Biochemist: Our target is the GST N-terminal domain-containing protein from the firefly Photinus pyralis, and the surface a binder has to cover is mostly helical and oily, with charged residues scattered through it and a few loops at its edge. The binder is a 67-residue minibinder with three helices.
Target sequence: MVLKLYSLDTSPPVRAVYLTAEILGLQLERIHMSLMNEDQLRPEFVKLNPQHTVPTLDDDGKIIWDSHAIMIYLVTKYSKDRSLYPEDPFTRAVIHQKQHFDSGLAFPAFIRIVVSFRNR
Starting binder: GLEGSLAYIIDYFSFDFEIIEAFFDYFEENGLLDDLSDEVIEGFEEYLSQFPVKEAAEEYKKLKEEN

Backbone model:
Amino acid sequence: MVLKLYSLDTSPPVRAVYLTAEILGLQLERIHMSLMNEDQLRPEFVKLNPQHTVPTLDDDGKIIWDSHAIMIYLVTKYSKDRSLYPEDPFTRAVIHQKQHFDSGLAFPAFIRIVVSFRNR
Amino acid sequence: GLEGSLAYIIDYFSFDFEIIEAFFDYFEENGLLDDLSDEVIEGFEEYLSQFPVKEAAEEYKKLKEEN
């Protein structure tokens, strides 16, 4: 079984996927994407993910992006431990609440800082 | 519970955003932005890329056992 992850090790969303996979005992083939070299704009990657973002998971041709979607997918498909994504509605709501805060507020602030420094 | 779920993993990496932000804020607050060479940024990125995922996973497992 080969799970390919288009990734950048310094990206917190990417590292969240790394940790999820490690906890699940899954091996990831990390395909490094340098933003400095504009790897994310290569035609072969844009064909897989038109948003050209990392992380992007390729699970035997099933392409999934957004780290939070990837995390839920991996746990749902591969975890024998149901406590990672429990059926309890309140627990799931809090997981989703944290994911939306992370995507909607925290990560945009981080990207604004990093892009500002790299364009200097 | 929440401590053994994906919420733990998400909270774990909220701390990473703070570390990265503090790194760049230090240079900005001290007027050192012109000293942020590609070499310095690459070194910081290399440091982050060595973050011990296996050790973090072991920490998670210990926390689950203590619940």

Structural biologist: On the target, Leu19, Ile23, Met71, Val75 and Ile95 offer nonpolar surface, as do Phe110, Ile113 and Phe117. Arg15, Lys98, Asp102 and Arg120 add charge. The structures here, and every verdict on binding, are computed predictions; nothing has been measured. The starting binder has no reliably predicted placement, so its contacts can't be read.

Biochemist: Take K54L first, in the binder's third helix. What happens when that positive charge becomes a nonpolar side chain?

Structural biologist: It is predicted to impair binding, so the starting binder remains the working design. Neither version is placed reliably on the target, so contacts can't explain the result.

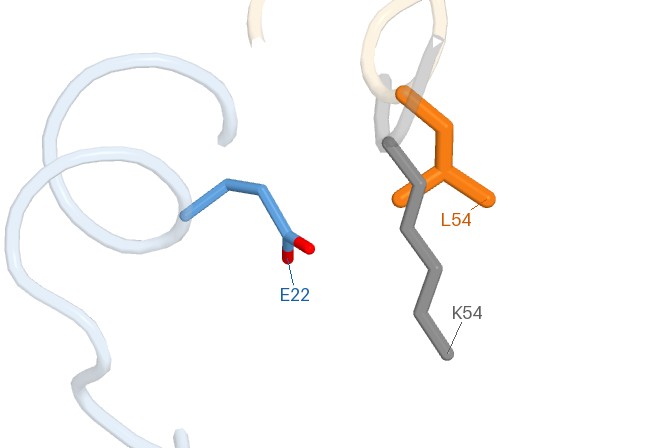
Close-up of K54L, with the old side chain in gray, the new one in orange and the target's Glu22 in blue. Throughout, dashed lines are the polar contacts of just the one model drawn; the text goes by what most predictions agree on, which may be fewer bonds.

Biochemist: The next step pairs I9V with F13H, both in the first helix. One trims a nonpolar side chain; the other swaps an aromatic ring for a polar one.

Structural biologist: Together they are predicted to be harmless, neither gain nor loss, and the working design is unchanged. In the new model, Val9 touches the target's Ala16, Leu19 and Met71. His13 hydrogen-bonds to Asp102 and to the backbone of Pro12, while also resting against Pro13 and Ala16. Histidine can plausibly serve this mixed polar and nonpolar spot, but the old contacts are unknown.

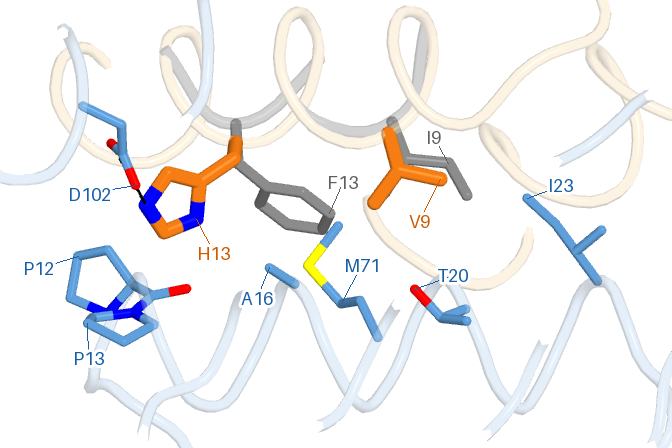
Close-up of I9V and F13H with the target's Pro12, Pro13, Ala16, Thr20, Ile23, Met71 and Asp102.

Biochemist: What about L6K + F17P, again in the first helix?

Structural biologist: That pair is a poorer predicted binder, and it is dropped. No dependable contacts exist before or after. Proline fits badly in the middle of a helix, which may contribute, but the step can't separate it from the new lysine.

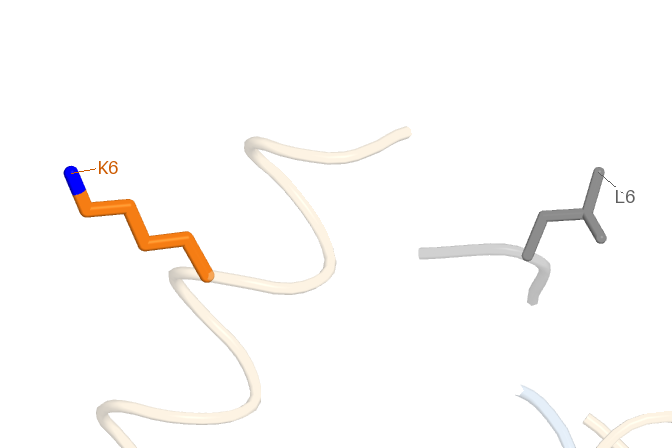
Close-up of L6K, with the old binder laid onto the new pose and no target residue close enough to be drawn.

Biochemist: And A56Q, which puts a longer, polar side chain on the third helix?

Structural biologist: The mutation underperforms the working design in silico, so Ala56 stays. Glutamine is bulkier and more polar than alanine, and either property could be unwelcome here. Without a trustworthy placement, that is only a possibility.

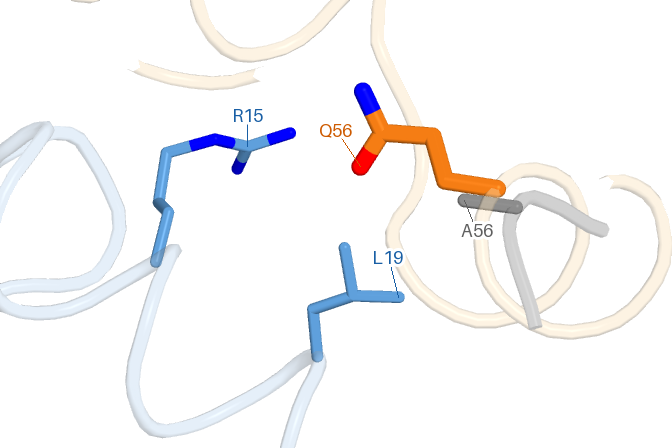
Close-up of A56Q with the target's Arg15 and Leu19.

Biochemist: Now G4L + S14L. Position 4 is in the loop before the first helix, and position 14 is within that helix.

Structural biologist: This pair is predicted to improve binding, and both leucines enter the working design. Leu14 lies against the target's Phe101 and Asp102, while Leu4 makes only slight contact with Ser83 and Leu84. Added nonpolar surface may help, especially beside Phe101, but the two mutations aren't tested apart.

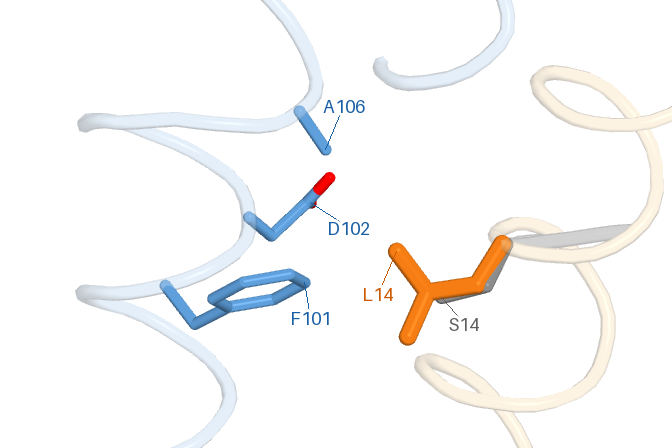
Close-up of S14L with the target's Phe101, Asp102 and Ala106.

Biochemist: Next is a triple on the first helix: A7V + F13H + F24Y.

Structural biologist: The triple outperforms the working design in silico and is carried forward whole. Val7 keeps Ala7's contact with the target's Lys98 and adds Ile95. His13 gives up Phe13's contacts with Arg15 and Leu19, but keeps Ala16, gains Pro12 and Pro13, and hydrogen-bonds to Asp102 and Pro12's backbone. Tyr24 keeps Phe117 but loses Ile113. The new polar bonds are a plausible benefit, though no single mutation can claim the gain.

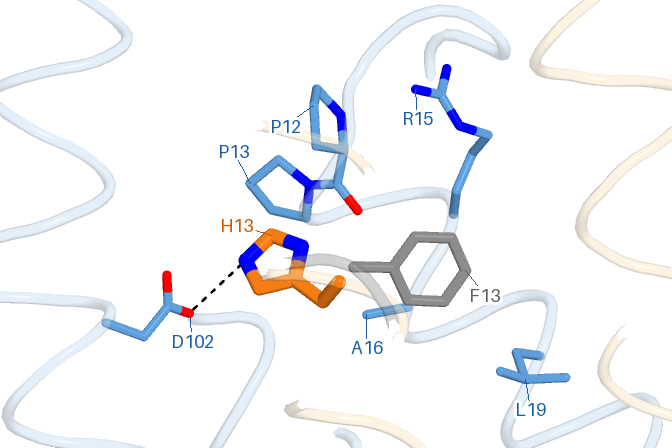
Close-up of F13H with the target's Pro12, Pro13, Arg15, Ala16, Leu19 and Asp102.

Biochemist: E45F stands alone, on the second helix. What does exchanging a negative charge for an aromatic ring do?

Structural biologist: It is predicted to be helpful, and Phe45 joins the working design. Glu45 touches only the target's Thr10; Phe45 keeps that contact and adds Phe110 and Phe117. Nearby, binder Phe23 gains Phe117, and Tyr24 gains Ile113 and a hydrogen bond to Ser116. A nonpolar ring probably suits the two target phenylalanines better than a charged side chain.

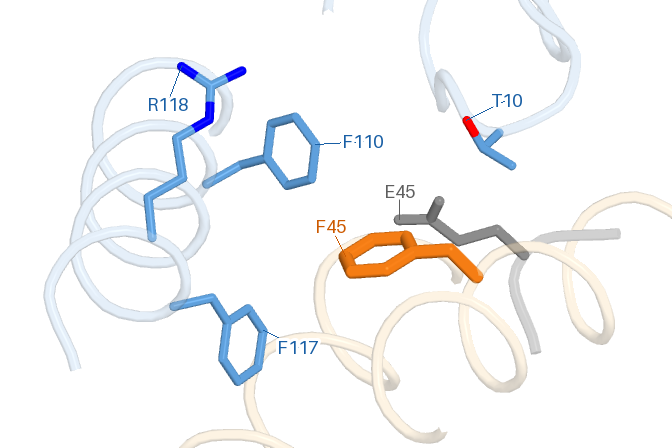
Close-up of E45F with the target's Thr10, Phe110, Phe117 and Arg118.

Biochemist: Then I9V + L36I + V53P, spread over the first helix, the loop before the second, and the third helix.

Structural biologist: The combination is a poorer predicted binder, so none of it is kept. Val9 loses the target's Thr20 and Ile23. Ile36 touches Phe117 but loses the backbone hydrogen bond that Leu36 makes to Arg120. Pro53 keeps Tyr18 and Leu19 but loses Arg15. Less contact from the smaller Val9 may matter, but the blame can't be divided.

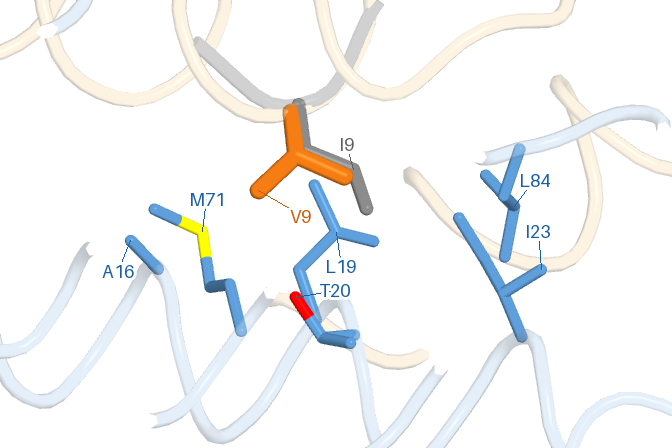
Close-up of I9V with the target's Ala16, Leu19, Thr20, Ile23, Met71 and Leu84.

Biochemist: F17I + E21I places two isoleucines on the same helix, replacing an aromatic ring and a negative charge. How does that fare?

Structural biologist: It is a better predicted binder, and both isoleucines are carried forward. Ile17 keeps the target's Pro12 and Ala106 but gives up Phe107 and Phe110. Residue 21 touches Ile113 before and after, now with a nonpolar side chain instead of a charged one. That improved match may outweigh the lost contacts at 17, but the pair is only judged together.

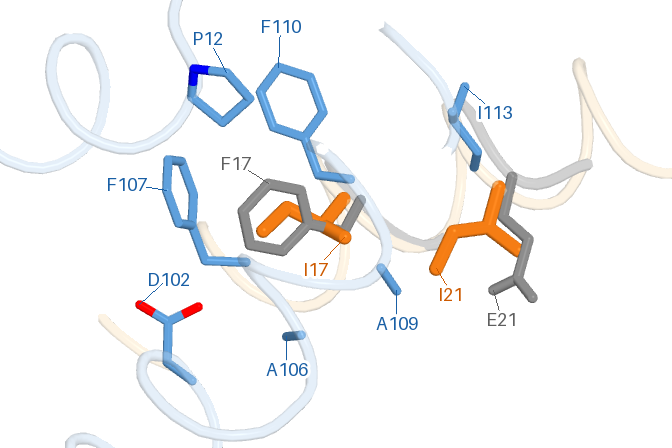
Close-up of F17I and E21I with the target's Pro12, Asp102, Ala106, Phe107, Ala109, Phe110 and Ile113.

Biochemist: On the second helix, consider E42K + S49F: a charge reversal and a small polar residue made large and aromatic.

Structural biologist: The pair is predicted to be harmful and is set aside. Residue 42 has no steady target contact either way. Phe49 keeps Thr10, trades Asp9 for Arg15, and forms a backbone hydrogen bond to Arg15. Meanwhile binder Phe45 loses Thr10 and Phe110. The bulky new ring may disturb its surroundings, though the charge reversal isn't excluded.

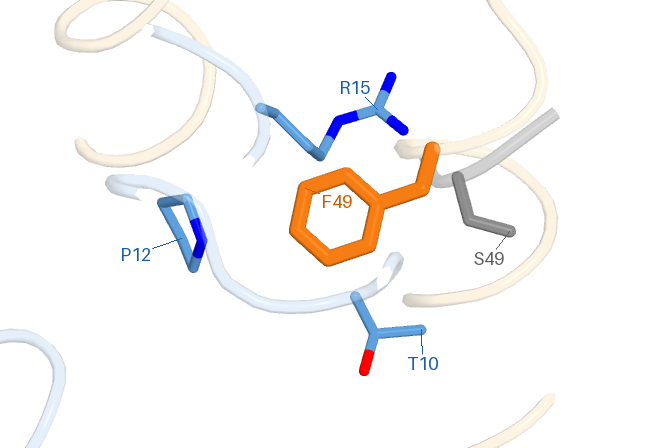
Close-up of S49F, with the old binder laid onto the new pose and the target's Thr10, Pro12 and Arg15 shown.

Biochemist: What if S49F comes with V53P instead?

Structural biologist: The working design stands, because this version underperforms it in silico. Phe49 again exchanges Asp9 for Arg15 while keeping Thr10. Pro53, near the start of the third helix, retains Tyr18 and Leu19 but not Arg15, and Phe45 loses Phe110. Those losses are a possible reason, shared between two mutations.

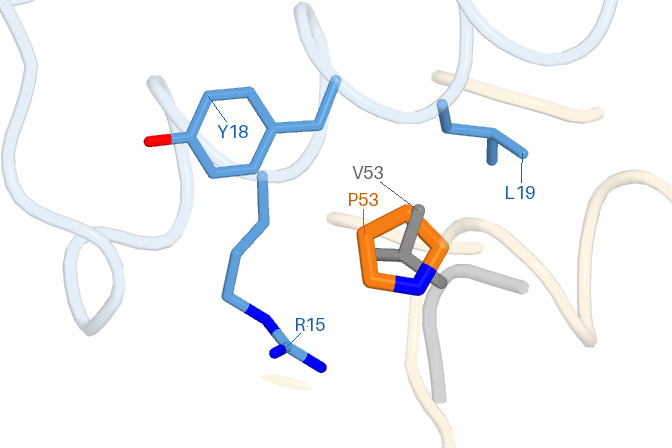
Close-up of V53P with the target's Arg15, Tyr18 and Leu19.

Biochemist: Y24V, alone on the first helix, removes both a ring and a hydroxyl. Does position 24 need them?

Structural biologist: It seems so: the mutation is predicted to impair binding, and Tyr24 stays. Tyr24 touches the target's Ile113, Ser116 and Phe117 and hydrogen-bonds to Ser116. Val24 keeps only Ile113 and Phe117. The smaller, nonpolar side chain can't replace that hydrogen bond, a likely part of the cost. Binder Phe45 also loses Phe110 and Phe117.

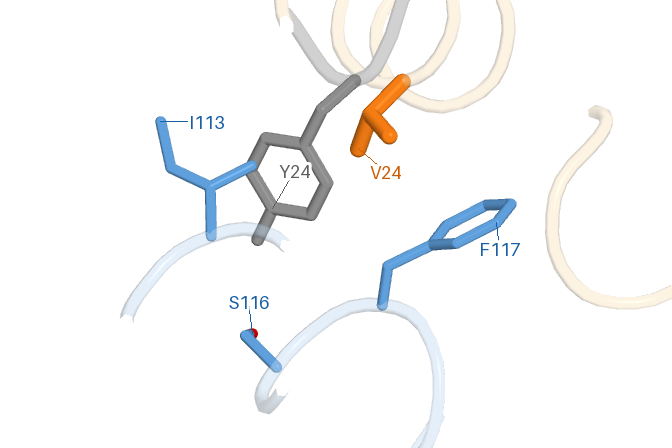
Close-up of Y24V with the target's Ile113, Ser116 and Phe117.

Biochemist: Another triple: I9V + L36I + S49F, across the first helix, the loop and the second helix.

Structural biologist: This is a poorer predicted binder than the working design, which stays as it is. Val9 gains Ala16 but loses Thr20 and Ile23. Ile36 keeps the backbone bond to Arg120 and also touches that residue. Phe49 holds Asp9 and Thr10 and adds a backbone bond to Arg15, but Phe45 loses Thr10 and Phe117. Reduced contact at 9 and 45 may contribute.

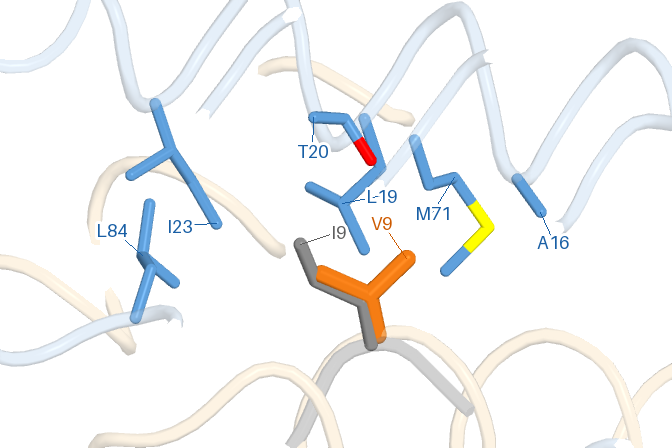
Close-up of I9V with the target's Ala16, Leu19, Thr20, Ile23, Met71 and Leu84.

Biochemist: And L36I + S49F, with Ile9 left intact?

Structural biologist: Binding is again predicted to be impaired, and neither mutation is adopted. Ile36 preserves the backbone hydrogen bond to Arg120. Phe49 swaps Asp9 for Arg15, with a backbone bond to Arg15 as well, while Phe45 loses Thr10 and Phe110. Crowding by the larger residue 49 is a reasonable suspicion, not a demonstrated cause.

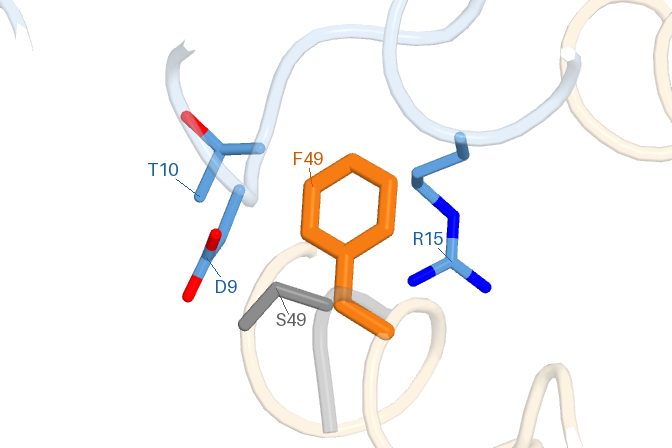
Close-up of S49F with the target's Asp9, Thr10 and Arg15.

Biochemist: Try F15E + S49F, the first of these on the first helix.

Structural biologist: The double mutant is predicted to be harmful, so the working design keeps Phe15 and Ser49. Residue 15 has no steady target contact in either form. Phe49 keeps Asp9 and Thr10 and gains a backbone bond to Arg15, yet Ile10 loses Ile95 and Val53 loses Arg15. The contacts don't settle the reason.

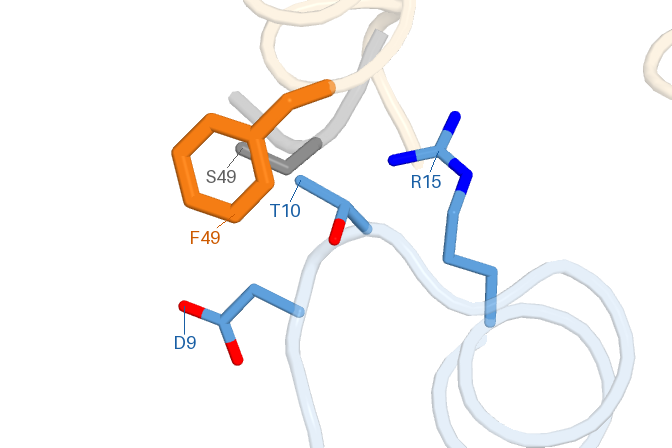
Close-up of S49F with the target's Asp9, Thr10 and Arg15.

Biochemist: S49F + K61R keeps the positive charge at 61, on the third helix. What is the verdict?

Structural biologist: It is a far poorer predicted binder, and the working design is retained. Phe49 keeps only Thr10, and Phe45 loses Thr10 and Phe110. Arg61, like Lys61, makes only faint contact with Glu22 and Ile23. The lost contacts may contribute, but they don't clearly explain so large a drop.

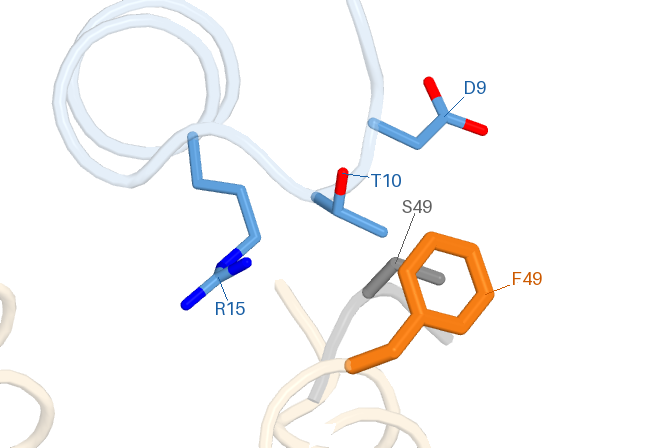
Close-up of S49F with the target's Asp9, Thr10 and Arg15.

Biochemist: Next, L36I + G43K + K61R, touching the loop and the second and third helices.

Structural biologist: The triple is predicted to be neutral, about level with the working design, which isn't replaced. Ile36 keeps the backbone bond to Arg120, and Lys43 finds no steady partner. Arg61 hydrogen-bonds to Glu22's backbone, while Val53 trades Arg15 for Glu22. Retaining nonpolar character at 36 and positive charge at 61 may explain the tolerance.

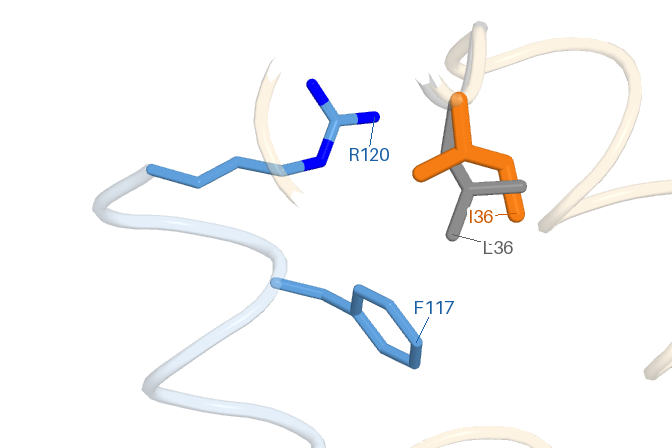
Close-up of L36I with the target's Phe117 and Arg120.

Biochemist: D38G + F45Y affects two positions on the second helix: one loses its charge, the other gains a hydroxyl.

Structural biologist: That combination underperforms the working design in silico and isn't kept. Asp38 has a salt bridge with the target's Arg120; Gly38 has no steady contact. Tyr45 retains Thr10 but loses Phe110 and Phe117, and Tyr24 loses its hydrogen bond to Ser116. The missing charge pair is a likely cost, but the change at 45 may matter too.

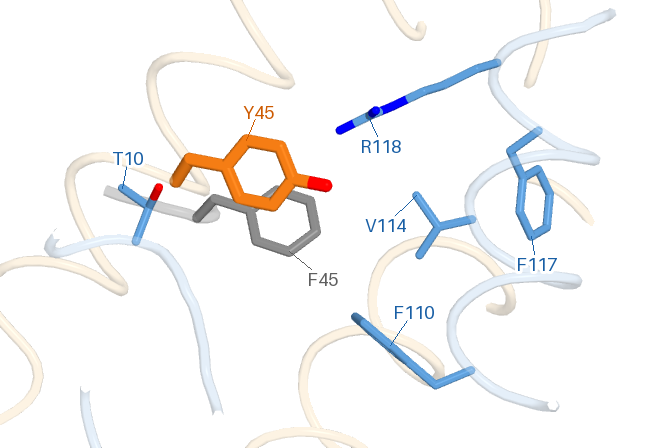
Close-up of F45Y with the target's Thr10, Phe110, Val114, Phe117 and Arg118.

Biochemist: What does S49F do by itself?

Structural biologist: Alone, it is still predicted to impair binding, and Ser49 remains. Phe49 keeps Thr10 and exchanges Asp9 for Arg15, but Phe45 loses Thr10 and Phe110, and Ile10 loses Ile95. A large aromatic side chain may be too bulky here, costing more than its own contact returns.

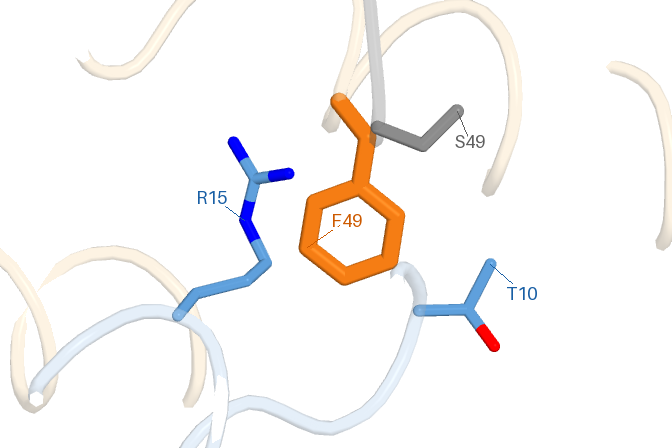
Close-up of S49F, with the old binder laid onto the new pose and the target's Thr10 and Arg15 shown.

Biochemist: Which design finishes ahead?

Structural biologist: The one formed at F17I + E21I, which also carries G4L, S14L, A7V, F13H, F24Y and E45F. It is a far better predicted binder than the starting sequence, and its placement on the target is now predicted with confidence.
Final binder: GLELSLVYIIDYHLFDIEIIIAFYDYFEENGLLDDLSDEVIEGFFEYLSQFPVKEAAEEYKKLKEEN

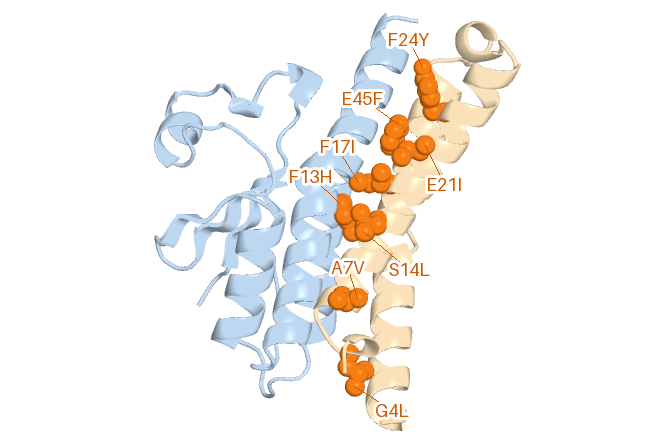
The whole final complex, with the target in pale blue, the binder in pale orange and the side chains that differ from the start as orange spheres.

Biochemist: So what does this target want from a binder?

Structural biologist: The predictions favor a first helix that is largely nonpolar where it meets the target. Leu6 and Ile9 cover the area around Met71, Leu19 and Ile23; Val7 and Ile10 meet Ile95; Ile17 and Ile21 reach Ala106 and Ile113. Valine at 9 is tolerated in one combination but appears in two poorer ones, so its own effect is unresolved.

Polar groups belong where they have partners. His13 pairs with Asp102 and Pro12's backbone, Tyr24 with Ser116, and Asp38 with Arg120. Asp11 and Asp16 also form salt bridges, with Lys98 and Arg15. The clearest evidence is at 24, where valine alone is poorer; histidine at 13 and aspartate at 38 are judged only in company.

On the second helix, position 45 favors phenylalanine over glutamate, facing Phe110 and Phe117. Tyrosine there looks doubtful, since it is tried only alongside the loss of Asp38. Position 49 favors small serine: phenylalanine is poorer alone and in every combination tried.

On the third helix, keep Ala56 small beside Leu19 and be wary of replacing Lys54 with leucine. Proline at 53 appears only in poorer combinations, so caution is sensible, not certainty. Above all, a new contact isn't automatically a gain: Phe49 often reaches Arg15, yet the predicted binding still suffers.